The target is a Fido domain-containing protein from Lactobacillaceae.

Target sequence: MSGDRKNDLVYPTEADLVAINQWILQAAGETGGGVQYPPGLDLVVTQPQMTLFGEEMYPTVWLKAAYILQKITKKHVFTDGNKRTALAAAAAFLHVNGFDLVQDEEEGIRFVLYVTTEKDSEEVMLTTAEWLKAHSQSITK

Starting minibinder: VDKTGRPFTKAEELKNLSNEEEFTLDLIEEIRASGESEKEKEDRIAWMKFLLQESRKAYRRVAA

In silico complex, binder last:
């Protein structure tokens, strides 16, 4: 019986992230796309769930979503649509794990532009996690 | 905006969103037909269902 919830989160595969990028391009009437930087895609898939010495490297759902958002755009993972994909992937991660990101798309893209132009740093990642938490609601209500 | 920098018309936006929805529905059916485990299918379909939900919300907003 699956009614006894575990604390395990659902993480994206490479295929999931590629699908999100293709989905983004469809909305823009664009063709092409694809992975520009495969090592960056691998980081986004592997690092949110990484443990070191028995402790999670990114211990909250917010930090995990922030990692996904920051690294897709900072590492230029896809040939096109990285900012939009970063936001959509973070929102999808939160959604499948019980939270809806509730903000208009323009506000979200402005925030991702900030993340894209700032340093690829843990300080910006923490700011991103706080932003995501502040703009999210639990789905269970 | 399209590749020329012009804003999409309402009709173009709706077309793009329909294509987006169709892409997502096609992928869901492909996943269902795959040889992956039921857990793997369930996890992947959860992602696609989110995308489908977002496509439909955007379509309703533009169509209104």
């Amino acid at each position: 019986m699956s009614g006894d919830r575990k604390n395990d989160l659902v993480y994206p595969t490479e295929a999931d992230l590629v699908a999100i990028n293709q989905w983004i391009l469809q909305a823009a009437g664009e063709t092409g796309g694809g992975v520009q930087y495969p090592p960056g895609l691998d980081l986004v898939v592997t690092q949110p769930q990484m443990t070191l010495f028995g402790e999670e490297m990114y211990p909250t759902v917010w930090l995990k979503a922030a990692y996904i958002l920051q690294k897709i755009t900072k590492k230029h993972v896809f040939t096109d649509g990285n900012k939009r994909t970063a936001l959509a992937a973070a929102a999808a991660f939160l959604h499948v794990n019980g939270f809806d990101l509730v903000q208009d798309e323009e506000e979200g893209i402005r925030f991702v532009l900030y993340v894209t132009t700032e340093k690829d740093s843990e300080e910006v990642m923490l700011t991103t996690a706080e932003w995501l938490k502040a703009h999210s609601q639990s789905i269970t209500k | 905006v399209d590749k020329t920098g012009r804003p999409f018309t309402k009709a173009e936006e709706l077309k793009n969103l329909s294509n987006e929805e169709e892409f997502t529905l096609d992928l869901i059916e492909e996943i269902r037909a795959s040889g992956e485990s039921e857990k793997e299918k369930e996890d992947r379909i959860a992602w696609m269902k989110f995308l489908l939900q977002e496509s439909r919300k955007a379509y309703r907003r533009v169509a209104a």

Every structure and binding effect here is computed rather than measured.

The first trial changes the binder's phenylalanine 8 to tryptophan and leucine 51 to proline. Phe8 rests on target Ala28, and Leu51 on target Ile20 and Trp23. The predicted effect on affinity is detrimental, so the starting design remains our reference. Trp8 shifts to target Gly29, while Pro51 keeps the packing but loses a backbone hydrogen bond to Trp23. Proline may distort the binder's second helix.

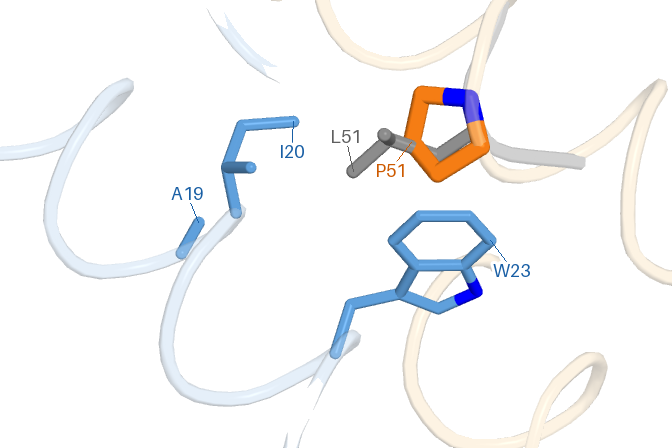
Leucine 51 to proline, with the old side chain gray, the new one orange, and target Ala19, Ile20 and Trp23 blue. Each close-up shows one of several predicted models, with close polar atoms joined by dashes; the text follows the consensus of the predictions, so the two can differ.

Next come leucine 51 to lysine and glutamate 54 to phenylalanine, replacing second-helix residues that both touch target Trp23. Interaction is predicted to be strongly disfavoured. No reliable bound arrangement emerges, though putting a charge against greasy Ile20 and Trp23 is a plausible cost.

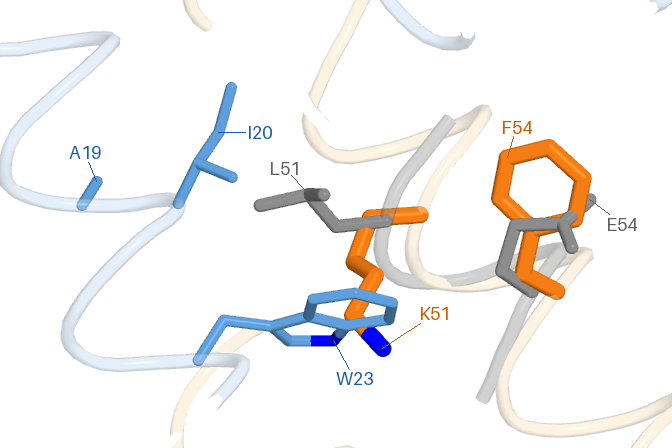
Leucine 51 to lysine and glutamate 54 to phenylalanine, overlaid on the reference pose by target Ile20 and Trp23.

Trial three pairs glutamate 20 to tryptophan with phenylalanine 50 to tyrosine. Glu20, in the first helix, meets target Trp23, Gln26 and Ala27; Phe50, in the second, meets target Ala91, Ala92 and His95. The pair is predicted to make a much poorer binder. Its placement is uncertain, so crowding by the larger side chains is only a guess.

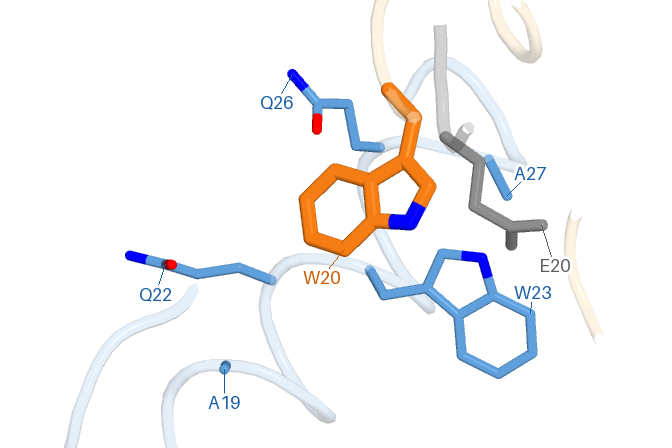
Glutamate 20 to tryptophan, near target Trp23, Gln26 and Ala27.

Trial four changes asparagine 19 to glutamate and glutamate 20 to methionine. Asn19 only grazes target Gln26, beside Glu20's patch. This mutant looks like a big step backward in predicted binding. Both new residues keep the old contacts, and binder Phe23 gains target Ala19, but Leu51 loses its backbone hydrogen bond to target Trp23. That hardly explains so large a drop.

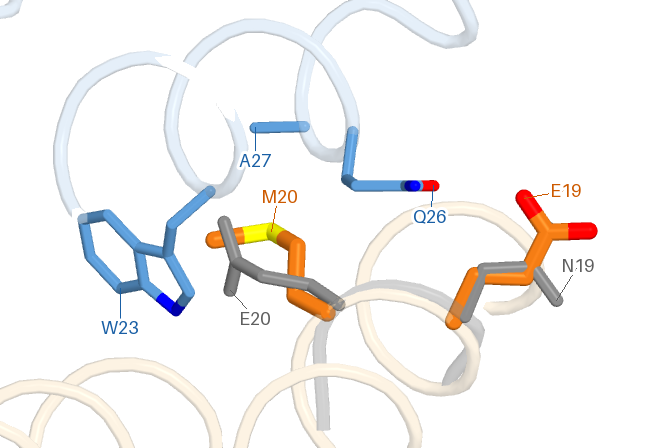
Glutamate 20 to methionine and asparagine 19 to glutamate, by target Trp23, Gln26 and Ala27.

Phenylalanine 50 to leucine and glutamate 54 to glutamine alter the residues facing target Ala92 and Trp23, respectively. Together they are expected to weaken binding sharply. There is no trustworthy pose to inspect, but leucine may cover the target helix less well than a flat ring does.

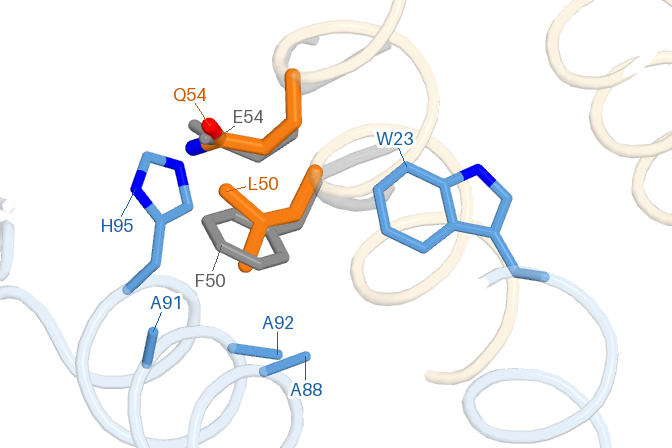
Phenylalanine 50 to leucine and glutamate 54 to glutamine, with target Trp23, Ala91, Ala92 and His95.

Trial six takes arginine 44 to proline and methionine 48 to glutamine. In the second helix, Arg44 brushes target Ala15 and Asp16, and Met48 lies on target Ala19. The prediction classes this mutant as strongly affinity-reducing, with no dependable binding geometry. Proline could disrupt the helix, and glutamine could spoil a hydrophobic contact.

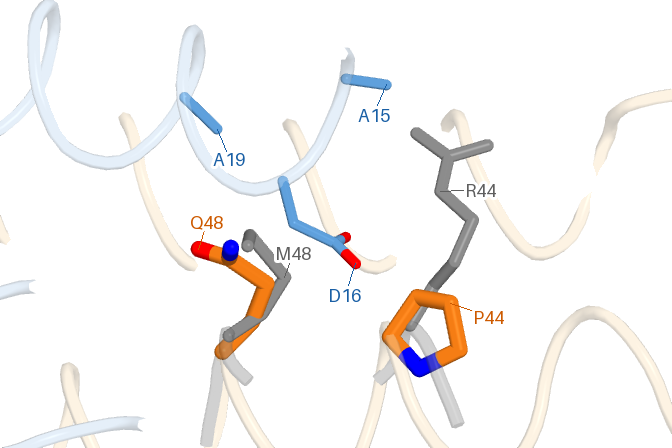
Methionine 48 to glutamine and arginine 44 to proline, overlaid on the reference pose by target Ala15, Asp16 and Ala19.

Now for phenylalanine 23 to tryptophan and phenylalanine 50 to glycine. The binder's first-helix Phe23 lies across target Gln22, Trp23 and Gln26, while Phe50 covers the Ala92 patch. The computed effect on affinity is severely detrimental, and the complex is left unresolved. Glycine removes a ring and tends to loosen helices, so tryptophan need not be the cause.

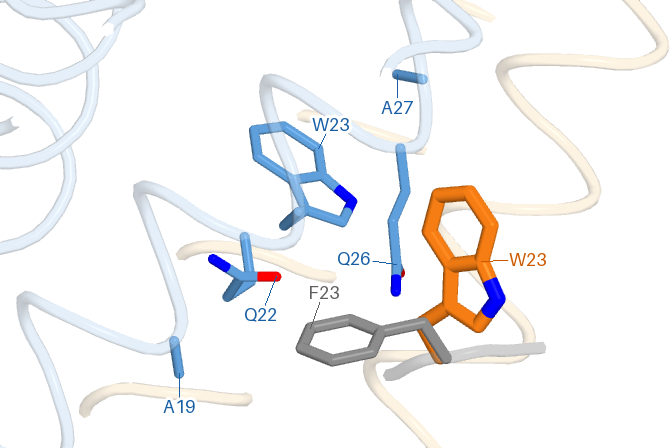
Phenylalanine 23 to tryptophan, against target Gln22, Trp23 and Gln26.

Trial eight combines phenylalanine 23 to serine with arginine 44 to asparagine, replacing the ring on target Trp23 and the charge near target Asp16. Interaction should be heavily disfavoured, according to the prediction. Ser23 hydrogen-bonds to target Gln26, and Asn44 skims target Thr13 and Asp16. The new bond probably cannot repay the lost aromatic packing.

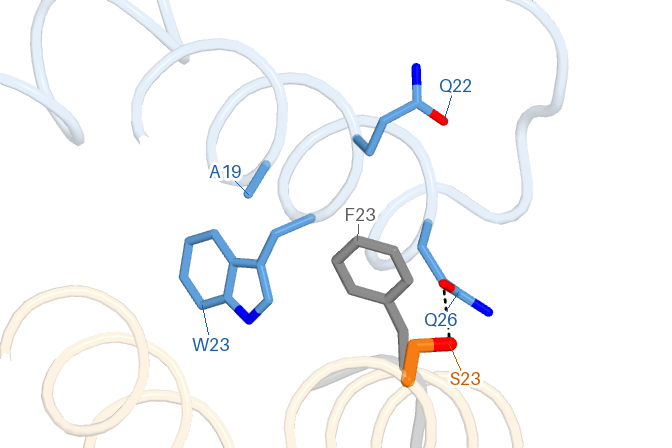
Phenylalanine 23 to serine, beside target Gln22, Trp23 and Gln26.

Phenylalanine 23 to methionine comes with serine 55 to glutamine. Both old residues engage target Trp23, Phe23 by packing and second-helix Ser55 by a hydrogen bond. Against the reference, this is predicted to be a far poorer binder. No convincing pose is found; methionine may be too flexible, or glutamine too long.

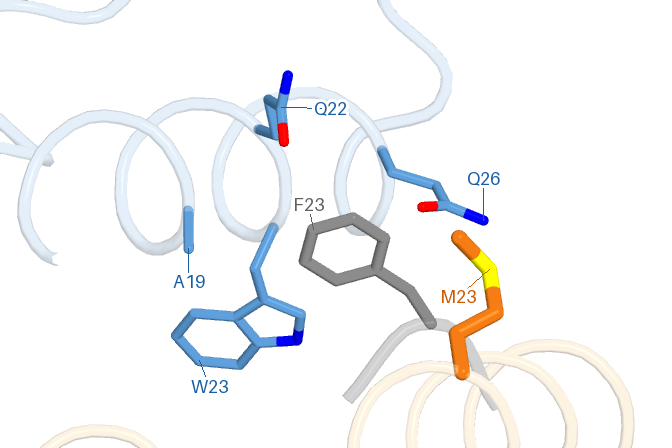
Phenylalanine 23 to methionine, near target Gln22, Trp23 and Gln26.

Trial ten changes glutamate 20 to glutamine and glutamate 54 to glutamine, replacing acids that both lean on target Trp23. In the prediction, this mutant looks like an improvement, and it becomes the reference. Gln20 adds a hydrogen bond to the backbone of Trp23, while Gln54 keeps its packing. An amide can donate to a backbone carbonyl where a carboxylate cannot, which may explain the gain, though neither substitution is tested alone.

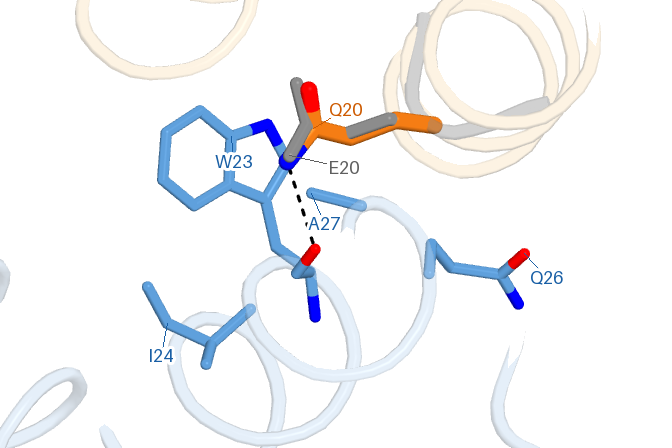
Glutamate 20 to glutamine, with target Trp23, Gln26 and Ala27.

Next are aspartate 2 to threonine and tryptophan 47 to isoleucine. Asp2 sits in a loop with no lasting target contact, whereas second-helix Trp47 spreads over target Val10, Tyr11, Pro12, Asp16, Ile20, Ala92, Phe93 and Val96. The pair is expected to improve binding, and both join the reference. Thr2 stays uninvolved, Ile47 keeps Pro12, Asp16 and Val96, and binder Met48 now reaches Asp16. Perhaps the smaller side chain lets the helix settle more comfortably.

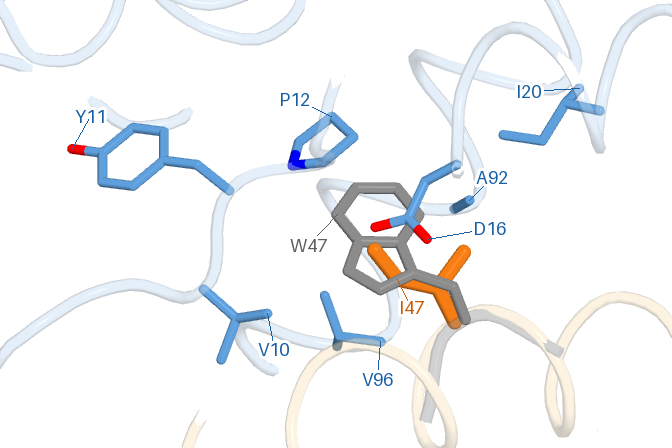
Tryptophan 47 to isoleucine, among target Val10, Pro12, Asp16 and Val96.

Trial twelve takes asparagine 16 to tyrosine and phenylalanine 50 to isoleucine. First-helix Asn16 hydrogen-bonds to the backbone of target Ala27, and Phe50 covers target Ala91, Ala92 and His95. The predicted classification is strongly affinity-reducing. Tyr16 touches Ala27 and Ala28 without that bond, and Ile50 trades Ala91 for Val96. Binder Asn19 picks up a bond to Ala27, but Phe8 and Gln54 lose their packing, suggesting a wider shift in fit.

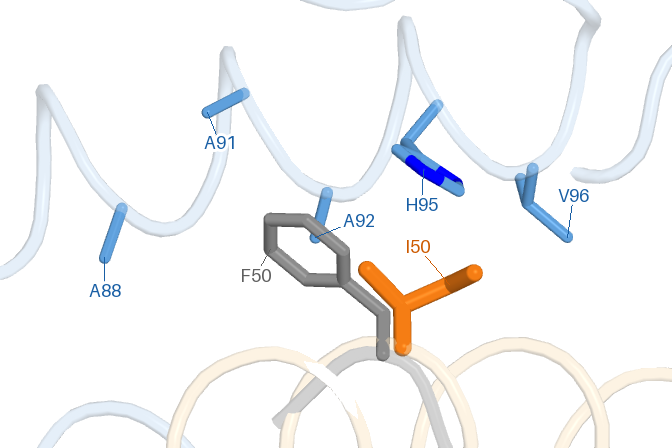
Phenylalanine 50 to isoleucine, by target Ala91, Ala92, His95 and Val96.

Valine 1 to phenylalanine and alanine 46 to leucine replace residues that only just reach target Ala28 and Val96, respectively. No real effect on affinity is expected, and the reference stands. Phe1 remains marginal, while Leu46 settles against Val96, apparently too peripheral a contact to matter much.

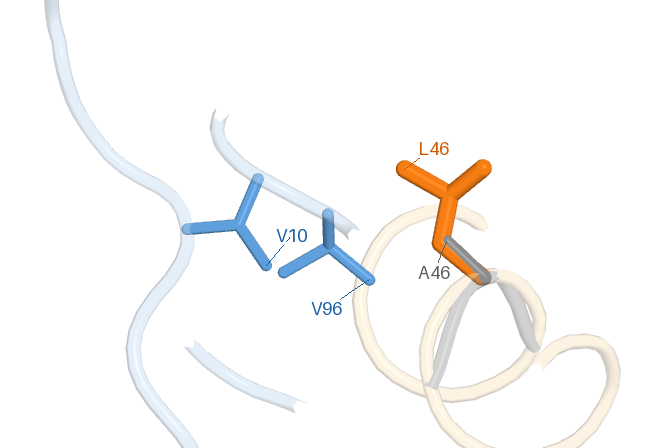
Alanine 46 to leucine, near target Val10 and Val96.

Trial fourteen changes glutamine 20 to isoleucine and phenylalanine 23 to valine, both at positions touching target Trp23 and Gln26. Under this variant, the modelled interaction is strongly disfavoured. Ile20 keeps the packing but not the hydrogen bond to Trp23's backbone, and Val23 scarcely reaches Gln26. Losing the amide and the ring together probably loosens the first helix's grip.

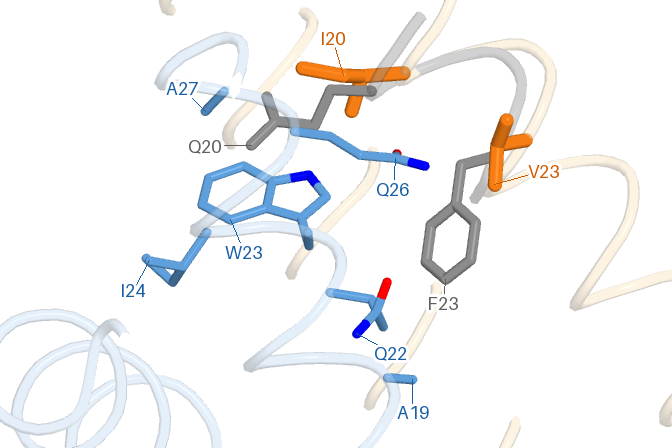
Glutamine 20 to isoleucine and phenylalanine 23 to valine, facing target Gln22, Trp23, Gln26 and Ala27.

Then come asparagine 16 to alanine and arginine 44 to histidine. Asn16 bonds to target Ala27, and in the current reference Arg44 touches target Thr13 and forms a salt bridge with target Asp16. The pair is predicted to leave a poorer binder. Ala16 retains only packing, His44 offers a hydrogen bond in place of the salt bridge, and Met48 slips off Asp16. Either polar loss could contribute.

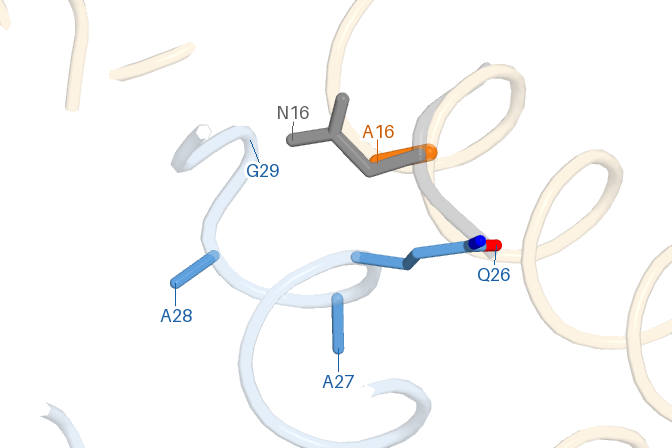
Asparagine 16 to alanine, beside target Gln26, Ala27 and Ala28.

Trial sixteen makes two first-helix substitutions, threonine 24 to valine and glutamate 30 to lysine. Thr24 hydrogen-bonds to target Trp23, while Glu30 has no persistent target partner. Honestly, the prediction looks like a wash, and neither is kept. Lys30 stays uninvolved and Val24 nestles against Trp23, so packing may offset the missing bond.

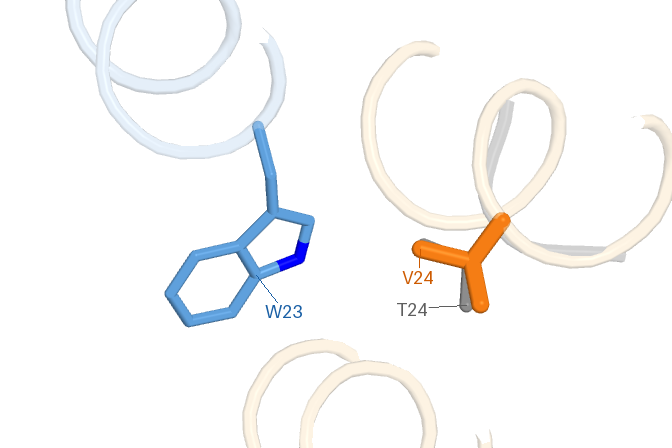
Threonine 24 to valine, next to target Trp23.

Glutamine 54 to lysine and serine 55 to threonine both concern target Trp23, which Gln54 leans on and Ser55 hydrogen-bonds to. They are expected to leave binding about as it is, so the reference holds. Both interactions survive, presumably because lysine still supplies a carbon stalk and threonine a hydroxyl.

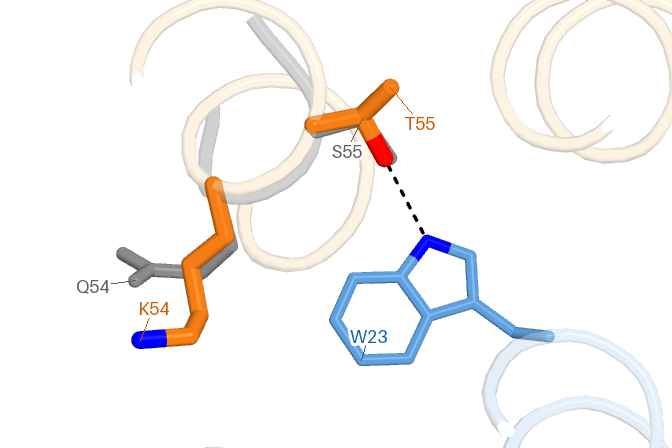
Glutamine 54 to lysine and serine 55 to threonine, at target Trp23.

Trial eighteen changes those same neighbours of target Trp23, glutamine 54 to valine and serine 55 to aspartate. The mutant is computed to be roughly affinity-neutral and is not carried forward. Val54 maintains the packing, while Asp55 loses the hydrogen bond, which hints that this bond is dispensable.

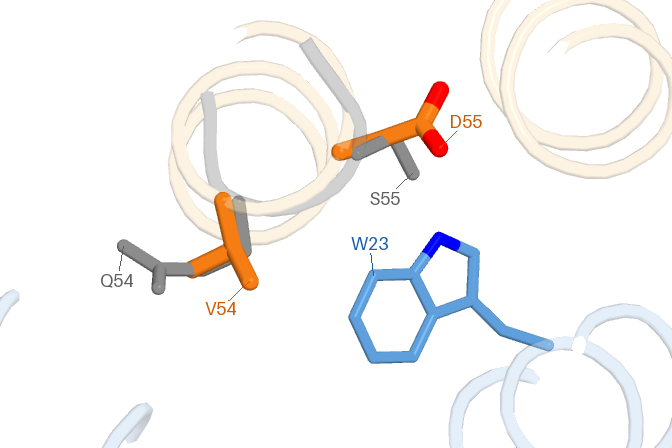
Glutamine 54 to valine and serine 55 to aspartate, at target Trp23.

The best design is the one from trial eleven, carrying aspartate 2 to threonine, glutamate 20 to glutamine, tryptophan 47 to isoleucine and glutamate 54 to glutamine. It is predicted to bind far better than the start, with a confidently modelled interface.

Final sequence: VTKTGRPFTKAEELKNLSNQEEFTLDLIEEIRASGESEKEKEDRIAIMKFLLQQSRKAYRRVAA

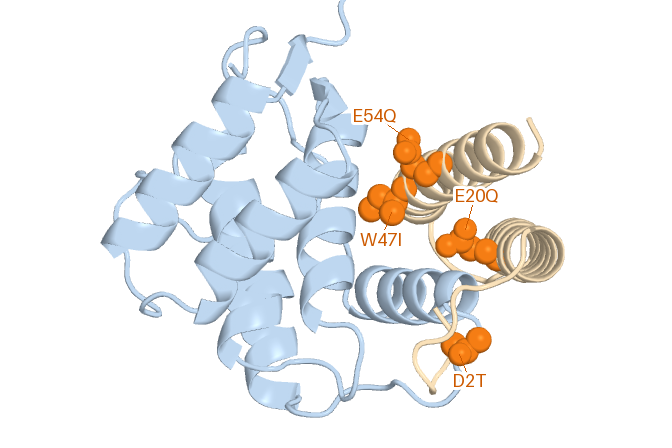
The final complex, with the target pale blue, the binder pale orange and the substituted side chains as orange spheres.

The predictions favour a binder that surrounds target Trp23, using phenylalanine at 23, leucine at 51 and glutamine at 20. They also favour phenylalanine at 50 against target Ala91, Ala92 and His95, and a compact hydrophobic residue at 47. The preferred polar anchors are Asn16, bonded to the backbone of target Ala27, and Arg44, paired with target Asp16. Binder positions 24, 54 and 55 allow some variety, and extra bulk at 1 and 46 brings no evident gain.

Because substitutions come in pairs, these single-position preferences are inferences. They argue against proline in the second helix, charge at 51, a hydrophobic replacement at 20, and giving up either Phe23 or Phe50.